Designing a minibinder against a Bacillota peroxiredoxin

The target is a thioredoxin-dependent peroxiredoxin from Bacillota, an enzyme that reduces peroxides.

Target sequence: MSNIKDYFNEEFINKYKGHNLIVYFYPKDNTPGCTTEAIEFTEKKDDFEKLNTKIVGISKDSEKSHENFTKKHNLNLDLISDKEKVLHDKFNVIKPKKMYGKEVMGTERSTFIFDVDGKLIKEYRKVKVKGHVEEVYNFMKEFLNE

Starting binder, 70 residues: SFDIDAFLDELTDPLMDQHVAFVKRLRRENPGVSEDTIQRLTDMADKMFIFMEFQLRQMFAEMEALKNGQ

Backbone model:
């Protein structure tokens, strides 16, 4: 079974030590779906904190883009810039999709959940934004027997 | 060299603003509009932004290759 140390370095792991961790991947800052997802995670952040759960979003956008995205939409999330796709490759979230008759290799919207011991306890792939943040919150409540 | 990331941010920011404004106008002028309809419009816009980025990155990569004798 996969563990957080299979994906992240010790500095990252120590930053979130003692907490459950939600890691979600999204295609691009400041697009409609990605903005909705980030806003909903921001709005639910305090509820997740009550479950001892932290949230990190990952995209290929620059740190500057993340700063602008955060300011524009009043987000309150840790966002990681994975421009070199190191984390995208480790999580295997770059997938082919057909768009307007053309094959595009892009980020598959995904969510991964690690428990306090760093164990990967849940994996969502091909995520649709509508209802997803609530789905993740309800999973965490059930997993933690809350 | 050309900073494609900065260019894409400059291009997409006003397009996102227009999408948000359009959805607000649609709801205001059509109070009975279903959330499914809004979701379909949002999904369409999302695909357009992603495909636009893909096409522009490809086009600029081709332009850089030609400029450098590729």
């Amino acid at each position: 079974m996969s563990n957080i140390k299979d994906y992240f370095n010790e500095e990252f792991i120590n930053k979130y030590k003692g907490h459950n961790l939600i890691v979600y991947f999204y295609p691009k800052d400041n697009t409609p779906g990605c903005t909705t997802e980030a806003i909903e995670f921001t709005e639910k952040k305090d509820d997740f904190e009550k479950l001892n759960t932290k949230i990190v979003g990952i995209s290929k956008d620059s740190e500057k883009s993340h700063e602008n995205f955060t300011k524009k939409h009043n987000l309150n999330l840790d966002l990681i810039s994975d421009k070199e796709k190191v984390l995208h490759d480790k999580f295997n979230v770059i997938k082919p999709k057909k768009m307007y008759g053309k094959e595009v290799m892009g980020t598959e919207r995904s969510t991964f959940i690690f428990d306090v011991d760093g164990k990967l306890i849940k994996e969502y792939r091909k995520v649709k934004v509508k209802g997803h943040v609530e789905e993740v919150y309800n999973f965490m409540k059930e997993f933690l027997n809350e | 060299s050309f900073d494609i990331d900065a260019f894409l941010d400059e291009l997409t920011d006003p397009l996102m603003d227009q999408h948000v404004a359009f959805v607000k106008r649609l709801r205001r002028e059509n109070p009975g509009v279903s959330e499914d309809t809004i979701q379909r419009l949002t999904d369409m816009a999302d695909k357009m932004f992603i495909f636009m980025e893909f096409q522009l990155r490809q086009m600029f990569a081709e332009m850089e290759a030609l400029k450098n004798g590729q």

The site centres on target Pro27 through Thr35, where a loop runs into a helix. Around it the target presents basic side chains, including Lys72, Lys83 and Arg109, and a nonpolar patch of Met99, Tyr100 and Val104. The binder meets this surface with two helices.

All structures and effects here come from computation, not from experiment. Mutations are always in the binder, and each mutant is compared with the parent sequence, meaning the best design so far.

1. F51Y adds a hydroxyl to a ring lying against target Met99, Tyr100, Lys102 and Val104. Following this mutation, predicted binding is essentially unchanged, and the parent sequence stays. Tyrosine keeps all those partners except Lys102, so the hydroxyl seems to offer no net benefit.

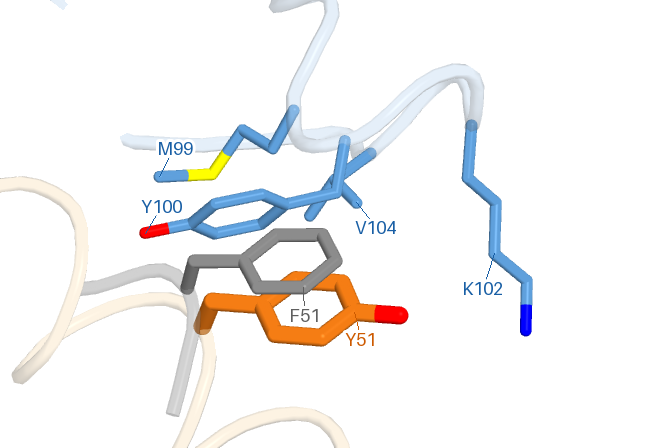
F51Y, with the old side chain gray, the new one orange, and target Met99, Tyr100, Lys102 and Val104 blue. The close-ups each come from a single predicted structure, whose polar contacts are dashed; the text counts only contacts that most of the models share.

2. F49L/E53D shrinks a phenylalanine touching target Thr31 and Pro32 and a glutamate resting on target Lys28. With both in place, the target is predicted to be engaged better, and this becomes the parent sequence. Leu49 keeps the Thr31 contact, Asp53 forms a salt bridge with Lys28, and binder Ala45 now reaches Pro32. The shorter acid may place its charge better, though neither mutation is tested alone.

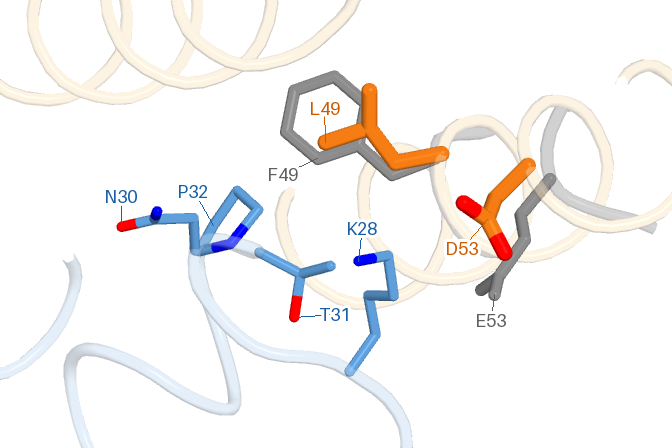
F49L/E53D beside target Lys28, Asn30, Thr31 and Pro32.

3. D9H/D53Y replaces an aspartate grazing target Lys28 and Ser65 and the aspartate paired with Lys28. When the pair is modeled, the complex is severely destabilized, and the mutant is dropped. No reliable pose emerges, but removing two acids near one lysine plausibly costs electrostatic attraction.

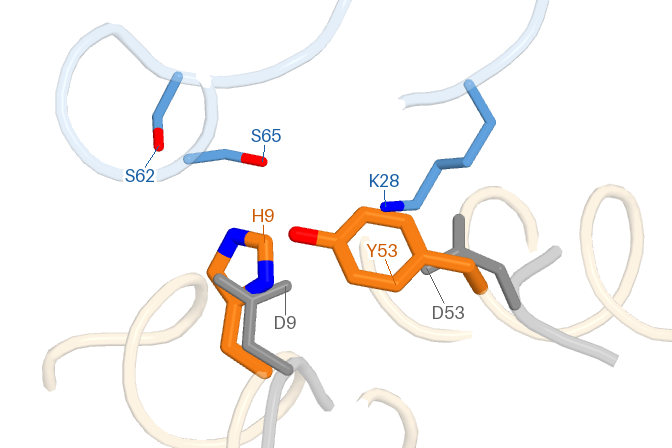
D9H/D53Y with target Lys28, Ser62 and Ser65.

4. D13L/H19Y changes an aspartate hydrogen-bonded to target Asn30 and a histidine against target Pro32. Following these mutations, computed binding is about the same, so neither is kept. Leu13 lies against target Asn30 and Lys72, while Tyr19 still meets Pro32. Packing may make up for the lost hydrogen bond.

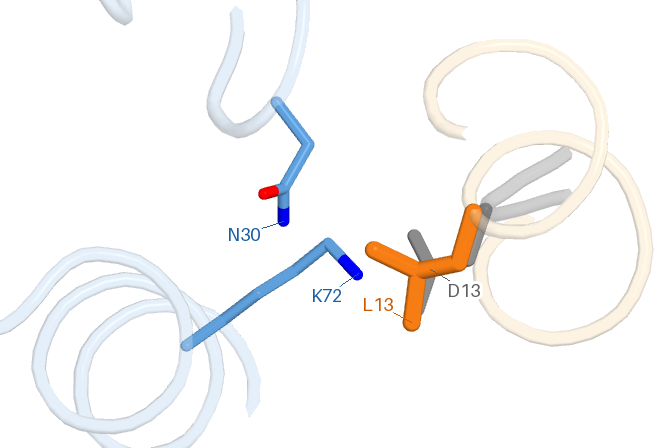
D13L near target Asn30 and Lys72.

5. M16H/D46Q alters two central residues. Met16 covers target Asn30, Thr31, Pro32 and Thr35, while Asp46 hydrogen-bonds to target Thr31 and the Gly33 backbone and pairs with Arg109. With these mutations in place, predicted engagement is far worse, and the parent sequence stands. The binder cannot be placed with confidence, perhaps because a nonpolar cover and a polar anchor are disturbed together.

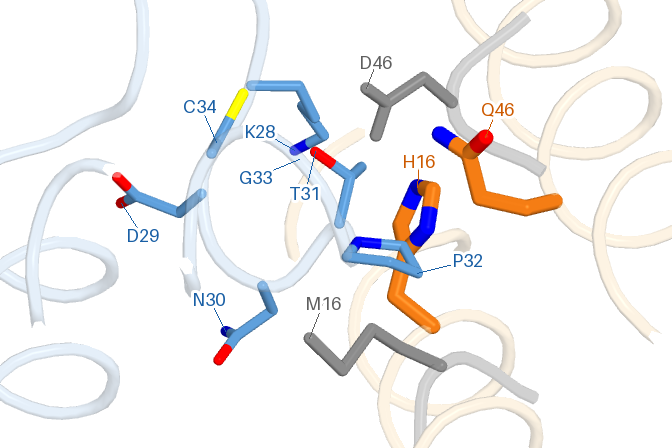
M16H/D46Q along target Lys28 through Cys34.

6. T42N swaps a threonine that sits against target Pro32. When it is modeled, the complex is greatly stabilized, and T42N joins the parent sequence. Asn42 also sits on Pro32, while binder Met16, His19 and Asp46 lose contacts with target Thr35, Pro32 and Arg109, respectively. The contacts do not explain the gain.

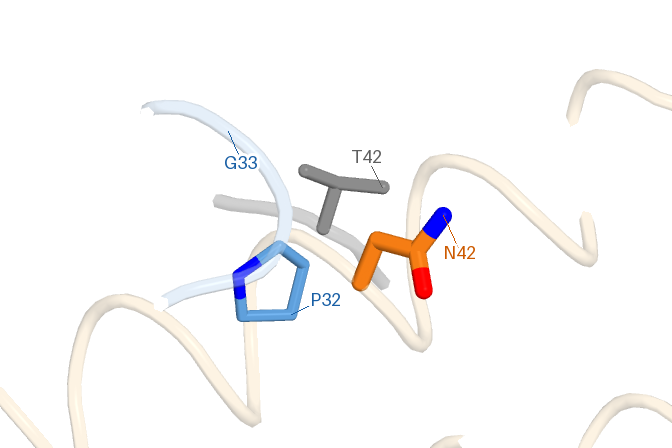
T42N next to target Pro32 and Gly33.

7. D13E/N42E lengthens an aspartate bonded to target Asn30 and Lys72, along with the asparagine on target Pro32. Following the change, predicted binding is badly impaired, and the mutant is discarded. Glu13 keeps the Lys72 salt bridge but loses the Asn30 hydrogen bond, and Glu42 remains on Pro32. Either glutamate could be too long for its position.

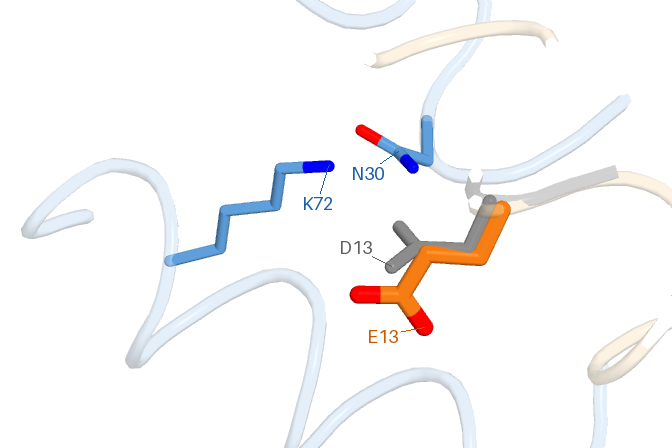
D13E with target Asn30 and Lys72.

8. N42I changes only the asparagine against target Pro32. With isoleucine there, modeled engagement is far worse, so Asn42 stays. Ile42 still touches Pro32; binder Asp13 loses its salt bridge to target Lys72, and binder Asp46 regains its own to target Arg109. Threonine and isoleucine both branch at the beta carbon, a shape this position may disfavor.

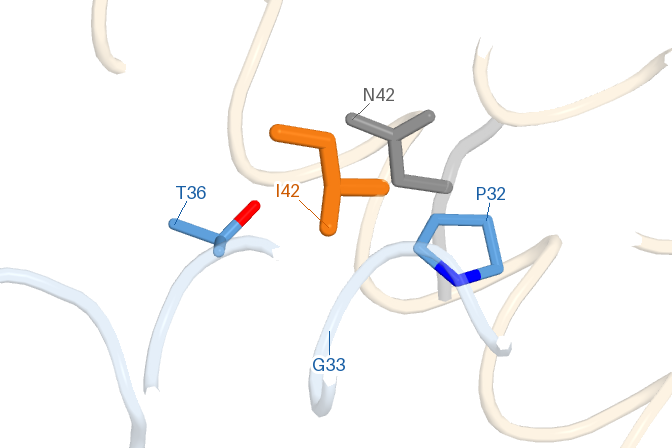
N42I beside target Pro32, Gly33 and Thr36.

9. F54I/F60H replaces one phenylalanine on target Val104 and another with no lasting target contact. When both are modeled, the complex is stabilized, and both carry forward. Ile54 keeps Val104, and His60 has no steady partner. Binder Asp9, Thr12 and Asp46 gain contacts with target Ser65, Lys28 and Arg109, respectively, though binder Asp13 and Phe51 lose some. A smaller residue at 54 may let the helices settle differently, but its share is not isolated.

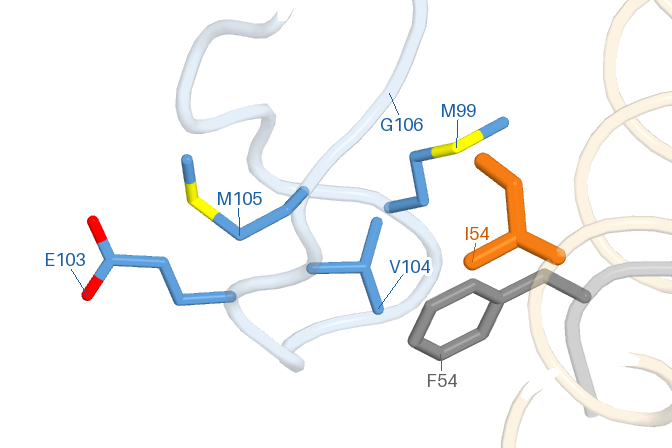
F54I among target Met99 and Glu103 through Gly106.

10. D5E/D46Y changes the aspartate contacting target Ser62 and Lys83 and the one held by target Thr31, Pro32, Gly33 and Arg109. Following these mutations, expected binding falls sharply, and neither is retained. Glu5 keeps its neighbors without the Lys83 salt bridge. Tyr46 leans on target Pro27 and Pro32 but makes none of the aspartate's polar bonds, probably the larger loss.

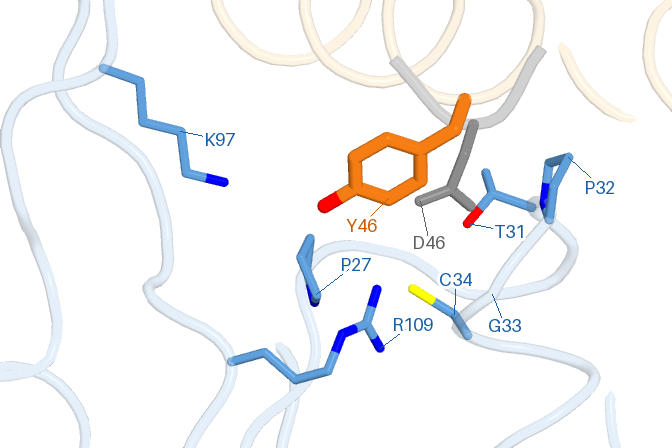
D46Y with target Pro27, Thr31, Pro32, Gly33 and Arg109.

11. K47V/Q55Y replaces a lysine lying along target Met99 and Tyr100 and a glutamine skimming target Lys102 and Val104. With the pair in place, the target is predicted to be engaged less well than by the parent sequence, which stays. Val47 hardly reaches Met99, Tyr55 finds no stable contact, and binder Phe51 loses Tyr100. Lysine's long hydrocarbon stem may provide packing that valine cannot.

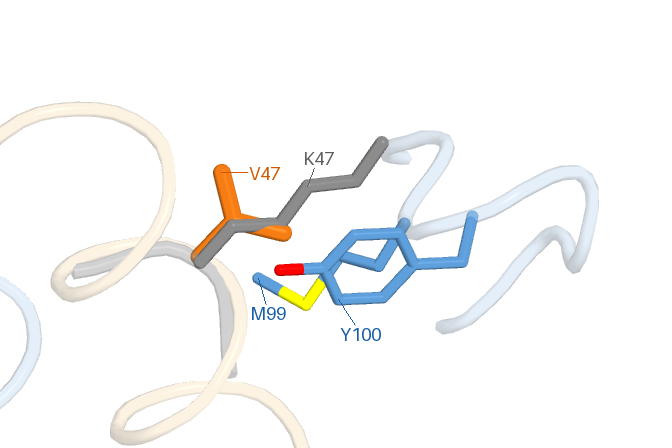
K47V near target Met99 and Tyr100.

12. T12E/L49S/F51H alters a threonine hydrogen-bonded to target Lys28, a leucine on target Thr31, and the ring on target Met99 and Tyr100. When the trio is modeled, the complex is strongly destabilized, and the mutant is set aside. Glu12 pairs with Lys28 and His51 keeps the ring's partners, but Ser49 makes only glancing contact, and binder Met16 leaves target Thr31 and Pro32. Lost hydrophobic packing likely outweighs the new charge pairing.

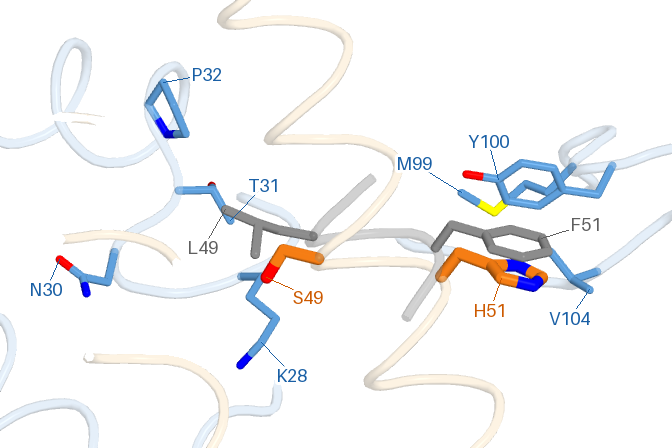
F51H and L49S with target Lys28, Thr31, Pro32, Met99 and Tyr100.

13. D13L/D46N neutralizes the aspartate bonded to target Asn30 and the one contacting target Thr31, Pro32, Gly33 and Arg109. Following this change, computed binding is much weaker, and the parent sequence stands. Leu13 rests on Asn30, and Asn46 keeps everything except the Arg109 salt bridge. Since D13L is tolerated in mutant 4, suspicion falls on the charge at 46, although mutant 6 does well with an aspartate lacking that particular bridge.

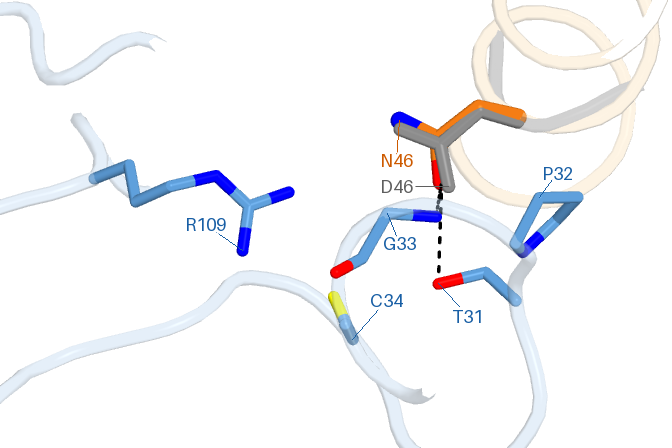
D46N beside target Thr31 through Cys34 and Arg109.

14. N42I/I54Q changes the residues sitting on target Pro32 and Val104, respectively. With both in place, predicted engagement is far poorer, and neither is kept. Ile42 stays on Pro32, while Gln54 only brushes target Met99 and Val104 through Gly106. N42I alone is very costly in mutant 8, so any added penalty from a polar residue at 54 is uncertain.

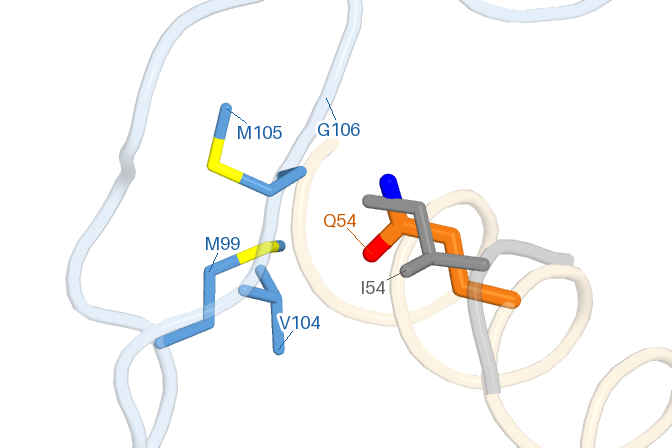
I54Q with target Met99, Val104, Met105 and Gly106.

15. D5H/L8I/E10K replaces an aspartate contacting target Ser62 and Lys83, a leucine grazing target Lys28, and a glutamate with no steady target partner. When these are modeled, the complex is stabilized, and all three enter the parent sequence. His5 lies against Ser62 and Lys83 without the former salt bridge. Binder Asp9 gains a bridge to Lys28, though it also nears the like-charged target Asp61. The first helix may sit more favorably, but no single mutation can take the credit.

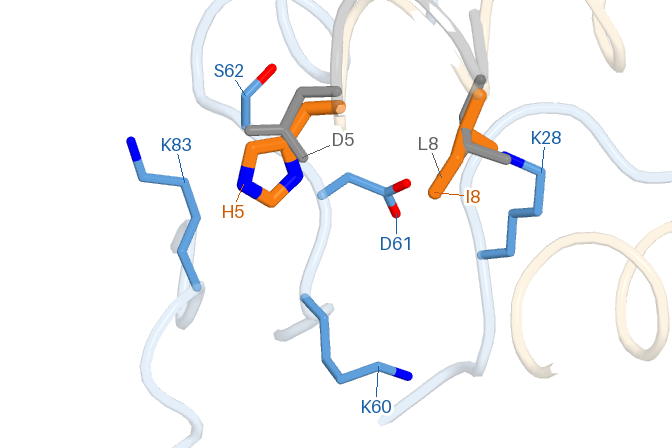
D5H and L8I near target Lys28, Asp61, Ser62 and Lys83.

16. L49I moves the branch point of the side chain on target Thr31. Following the swap, predicted binding is effectively unchanged, and leucine stays. Ile49 holds the same contact, although binder Thr12 and Asp53 lose polar bonds to target Lys28. Either aliphatic isomer appears to fill this space.

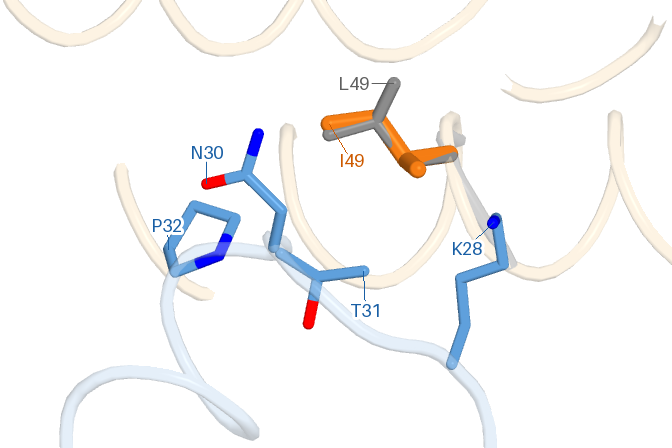
L49I beside target Lys28, Asn30, Thr31 and Pro32.

17. N42D/K47D/Q55M changes the asparagine on target Pro32, the lysine on target Met99 and Tyr100, and a glutamine just reaching target Val104. With all three in place, modeled engagement roughly matches that of the parent sequence, which is retained. Asp42 keeps Pro32, Asp47 keeps only Met99, and binder Met55 and Phe51 pick up target Lys102. Aspartate probably suits 42 by resembling asparagine in shape, and the new packing may offset the loss at 47.

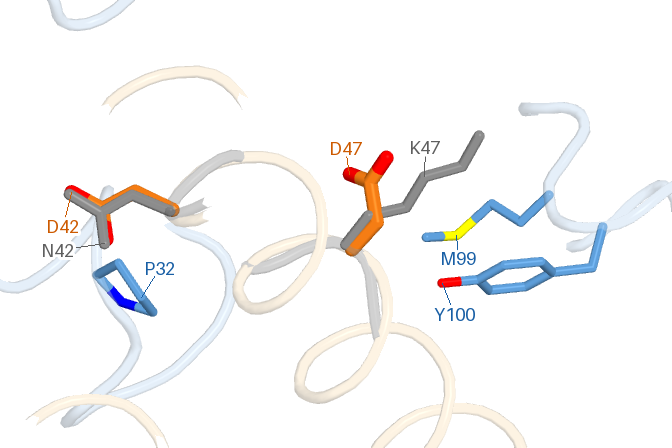
K47D and N42D with target Pro32, Met99 and Tyr100.

18. D9S/D13P replaces one aspartate bonded to target Lys28 and Ser65 and another bonded to target Asn30. When the pair is modeled, the complex is heavily destabilized, and the mutant is rejected. Ser9 merely touches Ser65, and Pro13 scarcely meets Asn30. Besides the lost polar bonds, proline may distort the first helix because it lacks a backbone hydrogen-bond donor.

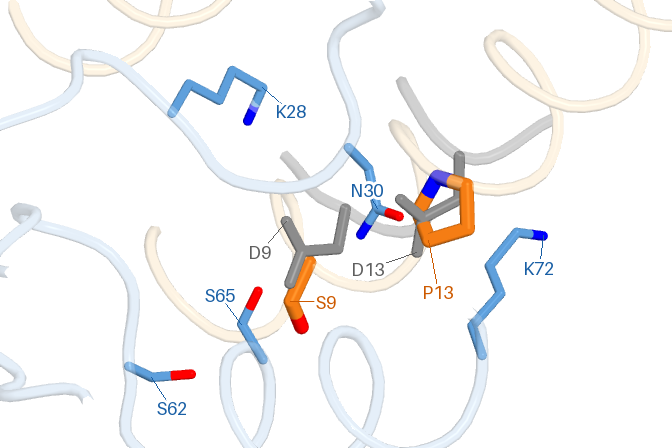
D9S/D13P near target Lys28, Asn30, Ser65 and Lys72.

The best design is mutant 15, which carries D5H/L8I/E10K/T42N/F49L/E53D/F54I/F60H relative to the start. It is predicted to bind far better than the starting binder, and its interface is modeled with confidence.

Final sequence: SFDIHAFIDKLTDPLMDQHVAFVKRLRRENPGVSEDTIQRLNDMADKMLIFMDIQLRQMHAEMEALKNGQ

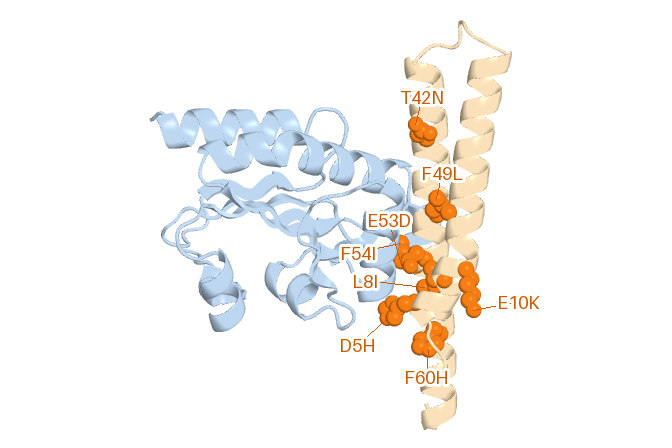
The final complex, with the target pale blue, the binder pale orange, and side chains that differ from the start as orange spheres.

At the centre of this site, the predictions favor an aspartate at binder position 46, bonding to target Thr31, Gly33 and Arg109. Around it they favor nonpolar cover for target Thr31 and Pro32, supplied by methionine at 16 and leucine or isoleucine at 49. The clearest single-mutation evidence is at binder position 42, which prefers a short polar side chain without beta branching: asparagine, or apparently aspartate.

On the flanks, the favored binder surrounds target Lys28 with Asp9, Thr12 and Asp53, and offers Asp13 to target Asn30. Binder Phe51 and Ile54 cover the patch of target Met99, Tyr100 and Val104, with tyrosine also acceptable at 51. Binder Ile50 adds packing there and binder Asp17 pairs with target Lys72, though neither is varied.

The predictions argue against isoleucine at 42 and, on evidence from combined mutations, against replacing Asp46, stripping the acids that face target Lys28, making the binder's nonpolar contact positions 16, 49, 51 and 54 strongly polar, or putting proline in the first helix.